# Shaping a helical minibinder against a Vibrio vulnificus nuclease

This site on the putative pre-16S rRNA nuclease of Vibrio vulnificus mixes acidic side chains, exposed backbone and scattered nonpolar patches. A binder that covers it must compensate polar groups for the water they lose while also fitting the greasy surfaces.

Target sequence: MSRTIMAFDFGTKSIGSAIGQEITGTASPLKAFKANDGIPNWDEIEKQIKEWQPNLLVVGLPTDLHGKALETITPRAKKFAQRLQGRFALPVELHDERLSTTEARSELFSMGGYKALSKGNVDCQSAVIILESWFEAQWG

Starting binder, 66 residues long: SLRRRLRRRLKREFYPIRVAANIIISGMVRDMRKNGATEEDLAAHDAVVDSFLAEKREYEELRAAL

Predicted complex (target, then binder):
């Protein structure tokens, strides 16, 4: 069966998520998880992982336009990925967000399949972009 | 360039097909993992996958011709 991939857009106040199938190379928004200083309610994340049973998790790795790690947020995203792996015993990959943000957003709006109208939608939209960018890297 | 614009248009037209397949296949896989897969469930899943792969092959052939 095709692999199911769940992606996360880490933030200190909100963590967006998306779900996708490797064979189609697309993603759909799931849930934005409220976070307190980067700490989510792990029971809510577990509920989504149990519901969708992904084979692989992808966490976006934020960097600036020059590839320099953002001093506090980049290490926090890596720690979040480590906690996912430790809690759920699933493989976790980090994906660099730099190259996908502008182009992927423009393509999503031009395709007409997504409208970002609220903060929660924006957070999940970012996770969709992360996962679809990860798929693009696999497809070639 | 014209070739780049045509490739973007082709990609935009294929994207809804990918999204629809994602929703259907994700739901089928989820349901089979939760409830156990019957032979009928697996055949239905394989038919959707095969249909999508046929669409993907057509897309790839058109893109290669540009």
């Amino acid at each position: 069966m095709s692999r199911t991939i769940m992606a996360f857009d880490f933030g200190t106040k909100s963590i967006g998520s998306a779900i996708g199938q490797e064979i189609t190379g697309t993603a759909s928004p799931l849930k934005a998880f409220k976070a307190n200083d980067g700490i989510p309610n792990w029971d809510e994340i577990e509920k989504q992982i149990k519901e969708w049973q992904p084979n692989l998790l992808v966490v976006g790795l934020p960097t600036d336009l020059h590839g320099k790690a953002l001093e506090t947020i980049t290490p926090r995203a890596k720690k979040f990925a480590q906690r996912l792996q430790g809690r759920f015993a699933l493989p976790v990959e980090l994906h660099d967000e730099r190259l996908s943000t502008t182009e992927a957003r423009s393509e999503l709006f031009s395709m007409g399949g997504y409208k970002a109208l609220s903060k929660g939608n924006v957070d999940c939209q970012s996770a969709v972009i992360i996962l679809e960018s990860w798929f693009e890297a696999q497809w070639g | 360039s014209l070739r780049r614009r045509l490739r973007r248009r082709l990609k935009r037209e294929f994207y809804p097909i990918r999204v629809a397949a994602n929703i259907i296949i994700s739901g089928m896989v989820r349901d089979m993992r939760k409830n156990g897969a019957t032979e009928e469930d697996l055949a239905a899943h394989d038919a959707v996958v095969d249909s999508f792969l046929a669409e993907k092959r057509e897309y790839e052939e058109l893109r290669a011709a540009l």

All structures and binding effects described here come from computation, not measurement.

1. The first candidate makes R12N in the binder's first helix, where Arg12 rests against target Ser110 and Met111. This variant is predicted to bind less tightly than the starting design, which remains the working design. Asn12 finds no steady partner, probably because it is too short, and binder Tyr15 also loses contact with target Met111.

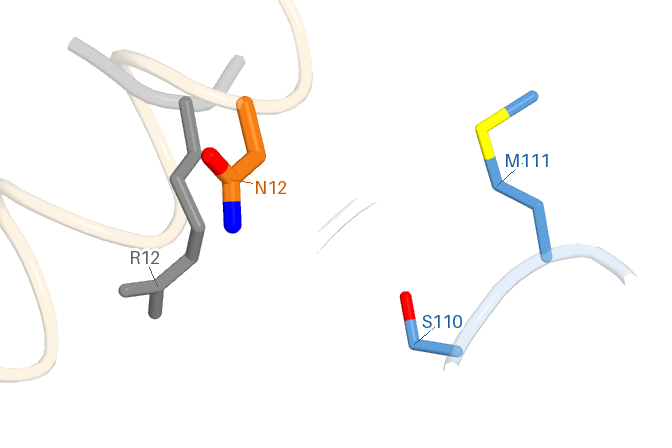
R12N is shown with the old side chain in gray, the new one in orange, and target Ser110 and Met111 in blue. Throughout, dashed lines are the polar contacts of just the one model drawn; the discussion ignores those that don't recur across predictions.

2. V19K and I25L change two first-helix residues that lie against target Thr26 and Gln21, respectively. The pair boosts predicted affinity and is carried forward. Lys19 forms a salt bridge with target Glu132 and a hydrogen bond to the backbone of target Ala27, while Leu25 keeps the Gln21 contact. The lysine's polar bonds are a plausible cause, though neither substitution is tested alone.

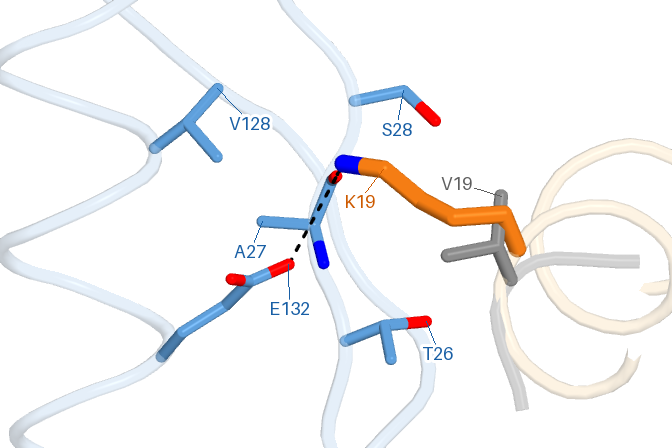
V19K is shown with target Thr26, Ala27, Ser28, Val128 and Glu132.

3. L53M replaces a second-helix leucine that packs against target Ile23. It leaves predicted affinity about as it is, and Leu53 stays. Methionine meets the same residue, suggesting that either nonpolar side chain serves here.

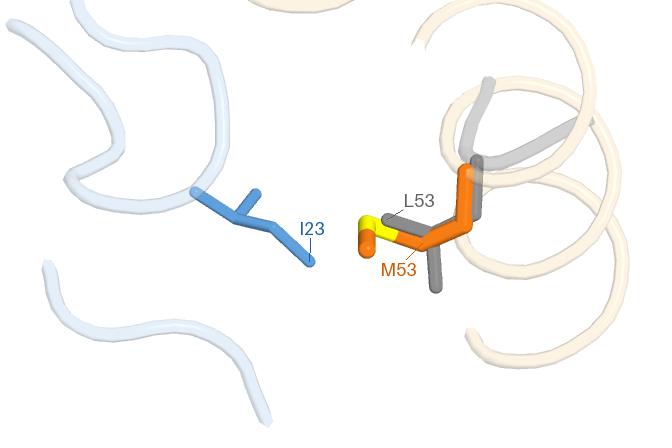
L53M is shown beside target Ile23.

4. Y15L comes with V49M. Binder Tyr15 lies against target Thr26, Met111 and Glu132, hydrogen-bonding to the last, while binder Val49 grazes target Ile23. Swap both in and the modelled binder ends up far weaker. Met49 packs against Ile23, but Leu15 only brushes Thr26. Losing the ring and its hydroxyl probably outweighs the added packing.

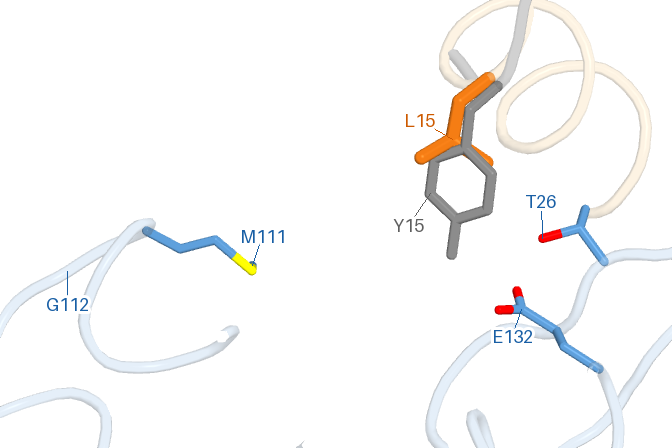
Y15L is shown with target Thr26, Met111, Gly112 and Glu132.

5. H45Y alters a second-helix histidine that contacts target Met1 and Ser2, hydrogen-bonding to the serine's side chain and backbone. This variant is predicted to bind more tightly and becomes the working design. Tyr45 keeps only the Met1 packing and the backbone bond. Its larger ring may fit the target's chain end better, but the contacts alone do not explain the gain.

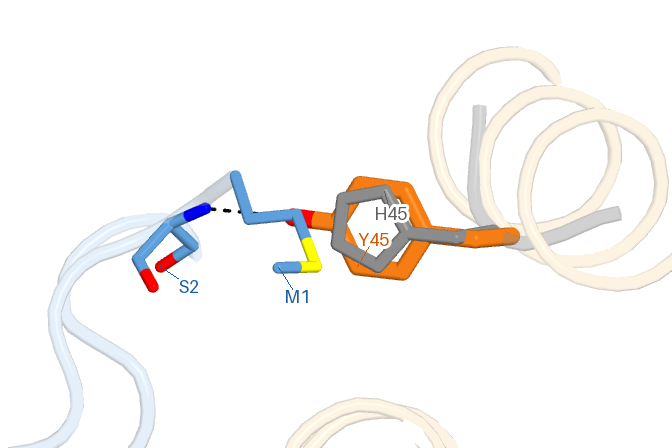
H45Y is shown beside target Met1 and Ser2.

6. R12T revisits binder Arg12, which has no steady target contact in the current working design. The substitution compromises predicted affinity. Thr12 has no partner either, and binder Lys11 loses its salt bridge to target Glu136. Since asparagine and threonine both remove a positive charge, longer-range attraction to this acidic region may matter.

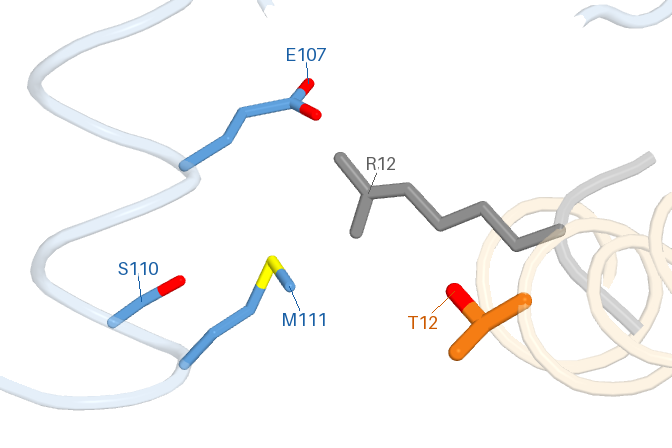
R12T is shown with target Glu107, Ser110 and Met111.

7. R8K changes another first-helix arginine without a lasting target contact. Computed affinity is essentially unchanged, and Arg8 stays. Lys8 also remains free, and preserving the charge probably makes the exchange easy to tolerate.

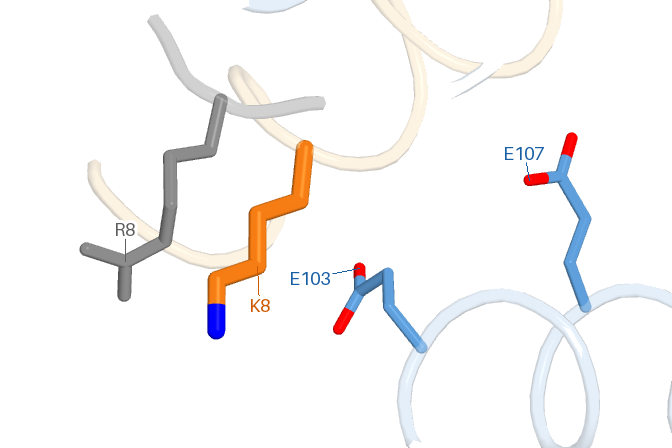
R8K is shown with target Glu103 and Glu107.

8. L25V is paired with R30I. Binder Leu25 now only skims target Gln21, Ile23 and Thr24, whereas binder Arg30 lies against target Trp52 and forms a salt bridge with target Glu51. With both swapped in, the binder is predicted to be weaker. Val25 contacts Gln21 and Ile30 retains Trp52, but the salt bridge disappears, as do hydrogen bonds from binder Asn22 to target Ile19 and Ser28. These polar losses may explain the decline.

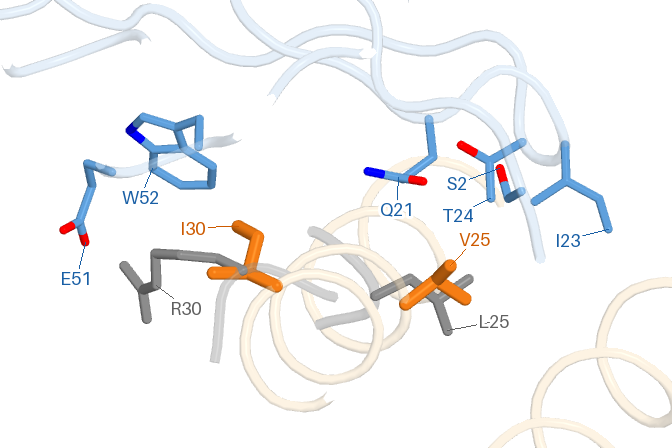
R30I and L25V are shown with target Gln21, Ile23, Thr24, Glu51 and Trp52.

9. R18Y and K34T replace two basic binder residues. Arg18 hydrogen-bonds to the backbone of target Thr24 and Gly25 and also engages Thr26, while Lys34 pairs with target Glu51. This variant is predicted to bind far less tightly. Tyr18 keeps only packing against Thr26, and Thr34 hydrogen-bonds to target Gln53. That bond seems a poor trade for the loop bonds and a salt bridge.

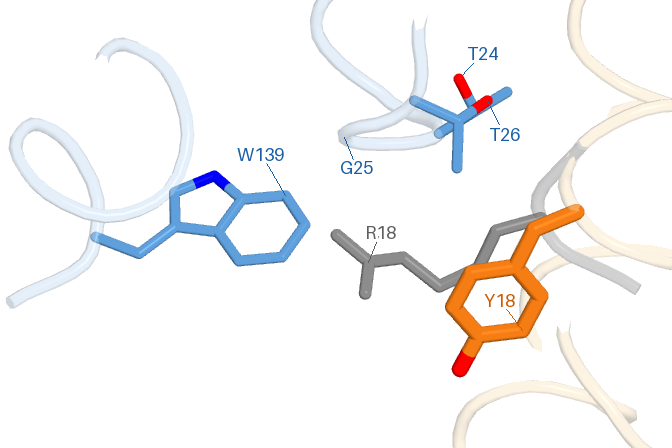
R18Y is shown with target Thr24, Gly25, Thr26 and Trp139.

10. R30M and Y45V alter the arginine beside target Glu51 and Trp52 and the tyrosine beside target Met1 and Ser2. Together they severely compromise predicted affinity. The binder cannot be placed reliably, so its new contacts are unknown. Removing polar anchors from both helices at once may be too disruptive.

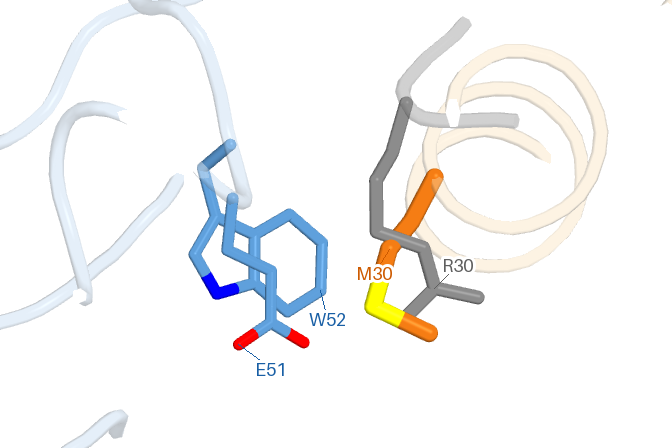
R30M is shown with target Glu51 and Trp52.

11. A21H accompanies R33K. Binder Ala21 grazes target Thr24, and binder Arg33 hydrogen-bonds to target Thr4, Asn55 and the Gln53 backbone. The pair improves predicted affinity and joins the working design. His21 still only grazes Thr24, while Lys33 keeps the Gln53 and Asn55 bonds but gives up Thr4. These contacts offer no clear reason for the gain, and neither substitution can be credited separately.

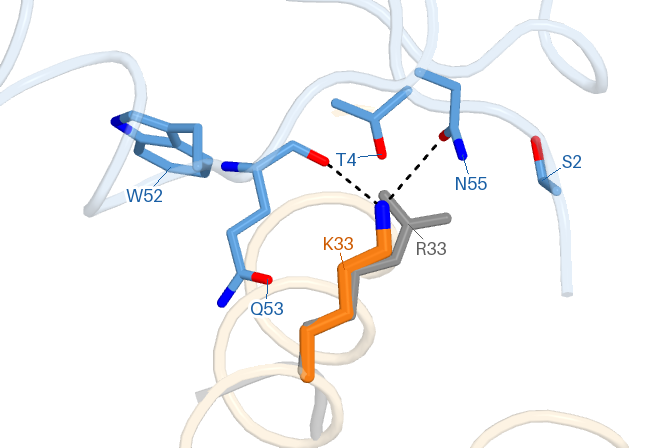
R33K is shown with target Thr4, Trp52, Gln53 and Asn55.

12. N22L comes with R30A. Binder Asn22 hydrogen-bonds to target Ser28 and the backbone of Ile19 and Gln21, while binder Arg30 engages target Glu51 and Trp52. Swap both in and the modelled binder ends up far weaker, with no dependable placement. Neither new side chain can form hydrogen bonds, and leucine may leave the target's backbone groups covered but unpaired.

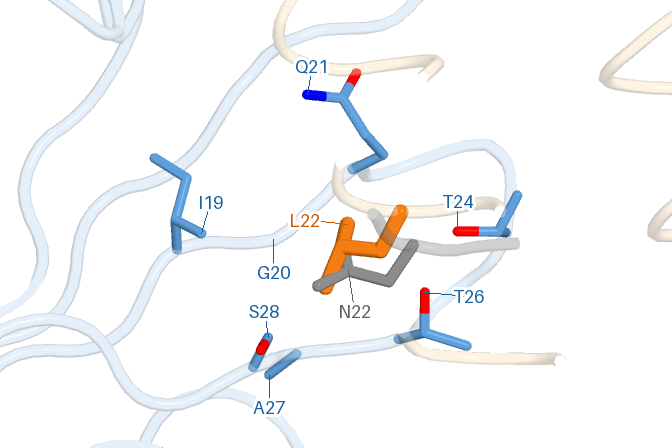
N22L is shown with target Ile19, Gly20, Gln21, Thr24 and Ser28.

13. I23N and Y45I change the binder's own Ile23, which skims target Ser28, and its Tyr45, which holds target Met1 and Ser2. This variant is predicted to bind less tightly. Asn23 gains a hydrogen bond to Ser28, but Ile45 has no steady contact. A short, branched side chain probably cannot reach as the ring does.

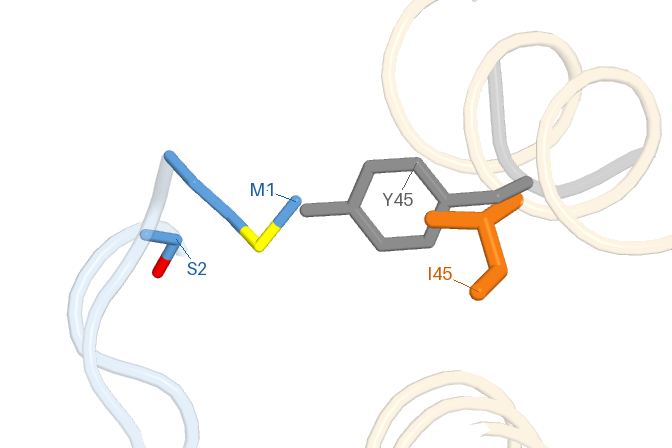
Y45I is shown with target Met1 and Ser2.

14. L25V is now paired with K33I. Binder Leu25 lightly touches target Gln21, Ile23 and Thr24, and binder Lys33 bonds to target Asn55 and the Gln53 backbone. The substitutions sharply compromise predicted affinity. Val25 packs against Gln21 and Ile33 against Qln53's neighbourhood without either hydrogen bond. Losing that donor is a likely cause, although valine may share the cost.

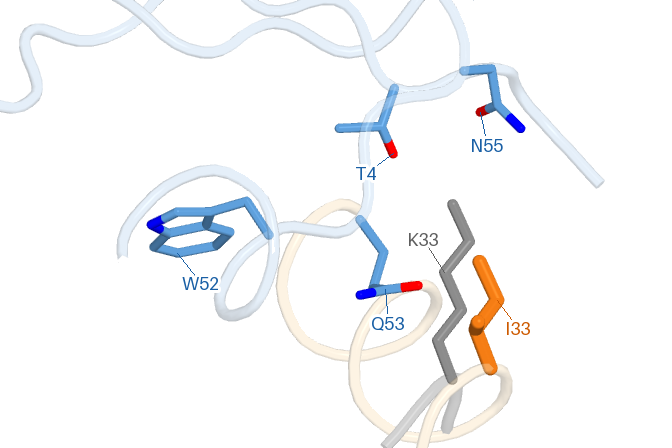
K33I is shown with target Thr4, Trp52, Gln53 and Asn55.

15. R4K and I24E change binder Arg4, which just reaches target Glu103, and binder Ile24, which has no steady partner. They leave predicted affinity about as it is and are not kept. Neither new residue makes a lasting target contact, so their peripheral placement probably explains the tolerance.

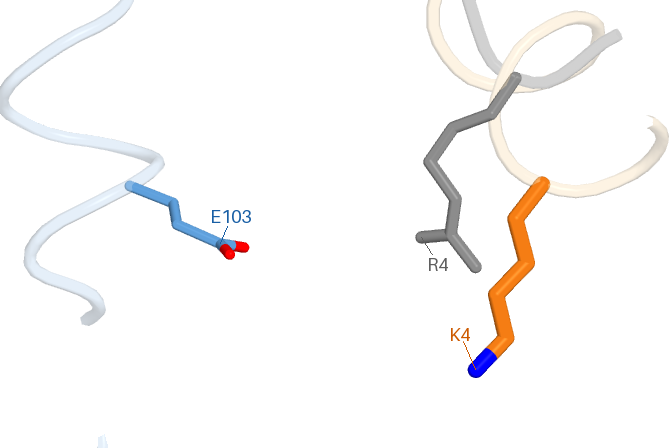
R4K is shown with target Glu103.

16. K11A comes with R18E. Binder Lys11 forms salt bridges with target Glu107 and Glu136, and binder Arg18 grips the target loop from Thr24 to Thr26. With both swapped in, the binder is expected to be far weaker. Ala11 loses contact, and Glu18 merely rests against Thr26. Glutamate cannot replace arginine's hydrogen-bond donors, and the shift toward negative charge probably suits this acidic site poorly.

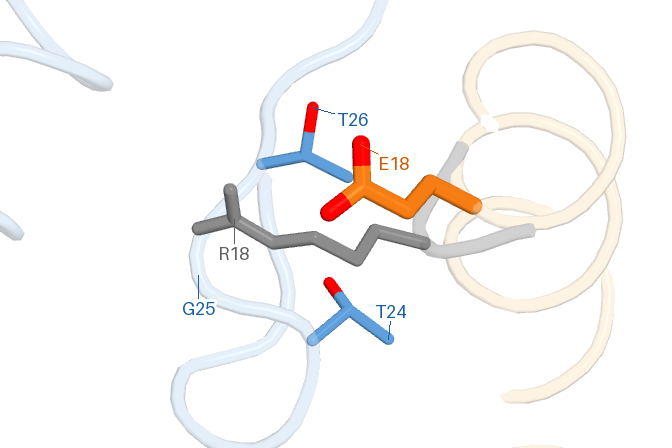
R18E is shown with target Thr24, Gly25 and Thr26.

17. K34R and Y45F alter the lysine paired with target Glu51 and the tyrosine contacting target Met1 and Ser2. This variant is predicted to bind far less tightly. Arg34 only brushes target Glu51 and Gln53, while Phe45 keeps Met1 but lacks the hydroxyl for the Ser2 backbone bond. Both substitutions look conservative, yet each removes a specific polar interaction, which may explain the large effect.

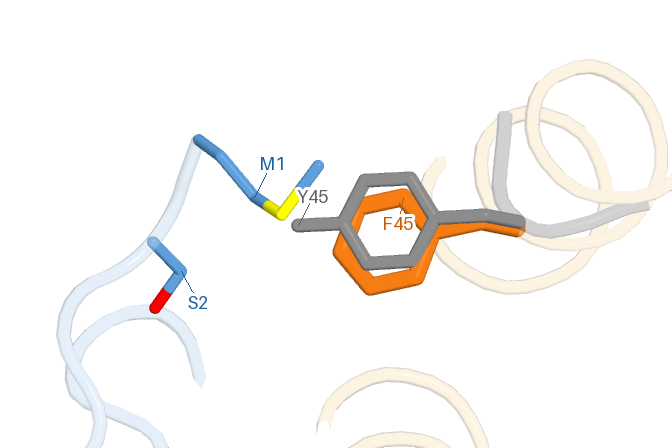
Y45F is shown beside target Met1 and Ser2.

18. L25S and S26V change binder Leu25, in glancing contact with target Gln21, Ile23 and Thr24, and binder Ser26, which hydrogen-bonds to Gln21. The pair greatly compromises predicted affinity. Ser25 scarcely reaches Gln21, and Val26 trades the hydrogen bond for packing against target Ile19, Gly20, Gln21 and Trp52. Binder Lys11 and Tyr15 also lose polar contacts, suggesting that the helix sits differently.

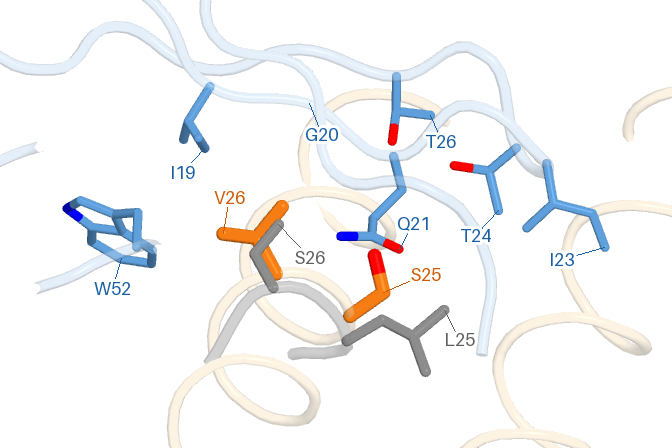
S26V and L25S are shown with target Ile19, Gly20, Gln21, Ile23 and Trp52.

The best design overall is candidate 11, carrying V19K, A21H, I25L, R33K and H45Y. It is predicted to bind far better than the start, with a confidently modelled interface.

Final sequence: SLRRRLRRRLKREFYPIRKAHNIILSGMVRDMKKNGATEEDLAAYDAVVDSFLAEKREYEELRAAL

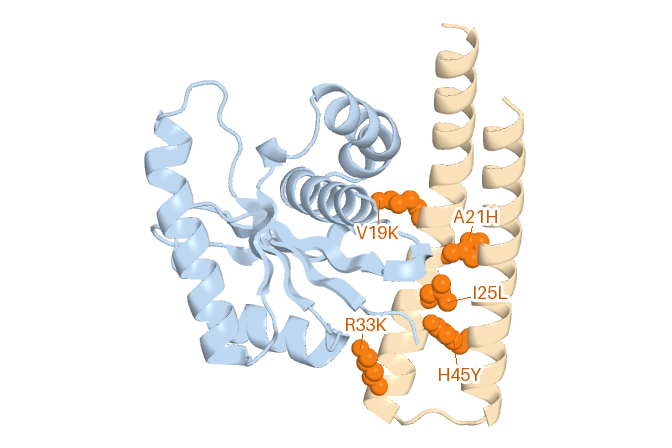
The final complex is shown with the target in pale blue, the binder in pale orange, and side chains that differ from the start as orange spheres.

The predictions favor a first binder helix that meets the target's glutamates with positive charge: Lys11 for Glu107 and Glu136, Lys19 for Glu132, and Arg30 and Lys34 for Glu51. Binder Arg12 is preferred even when its contacts come and go. Binder Arg18, Asn22 and Lys33 supply hydrogen bonds to target backbone, while the small, polar Ser26 bonds to target Gln21. Tyrosines at binder positions 15 and 45 combine packing with a hydrogen bond, and nonpolar Val49 and Phe52 on the second helix cover target Ile23.

Many of these preferences are inferred from paired substitutions, so individual contributions remain uncertain. Taken together, the predictions argue against removing positive charge near the acidic patches, replacing either interface tyrosine, or exchanging a well-placed hydrogen bond for extra nonpolar contact.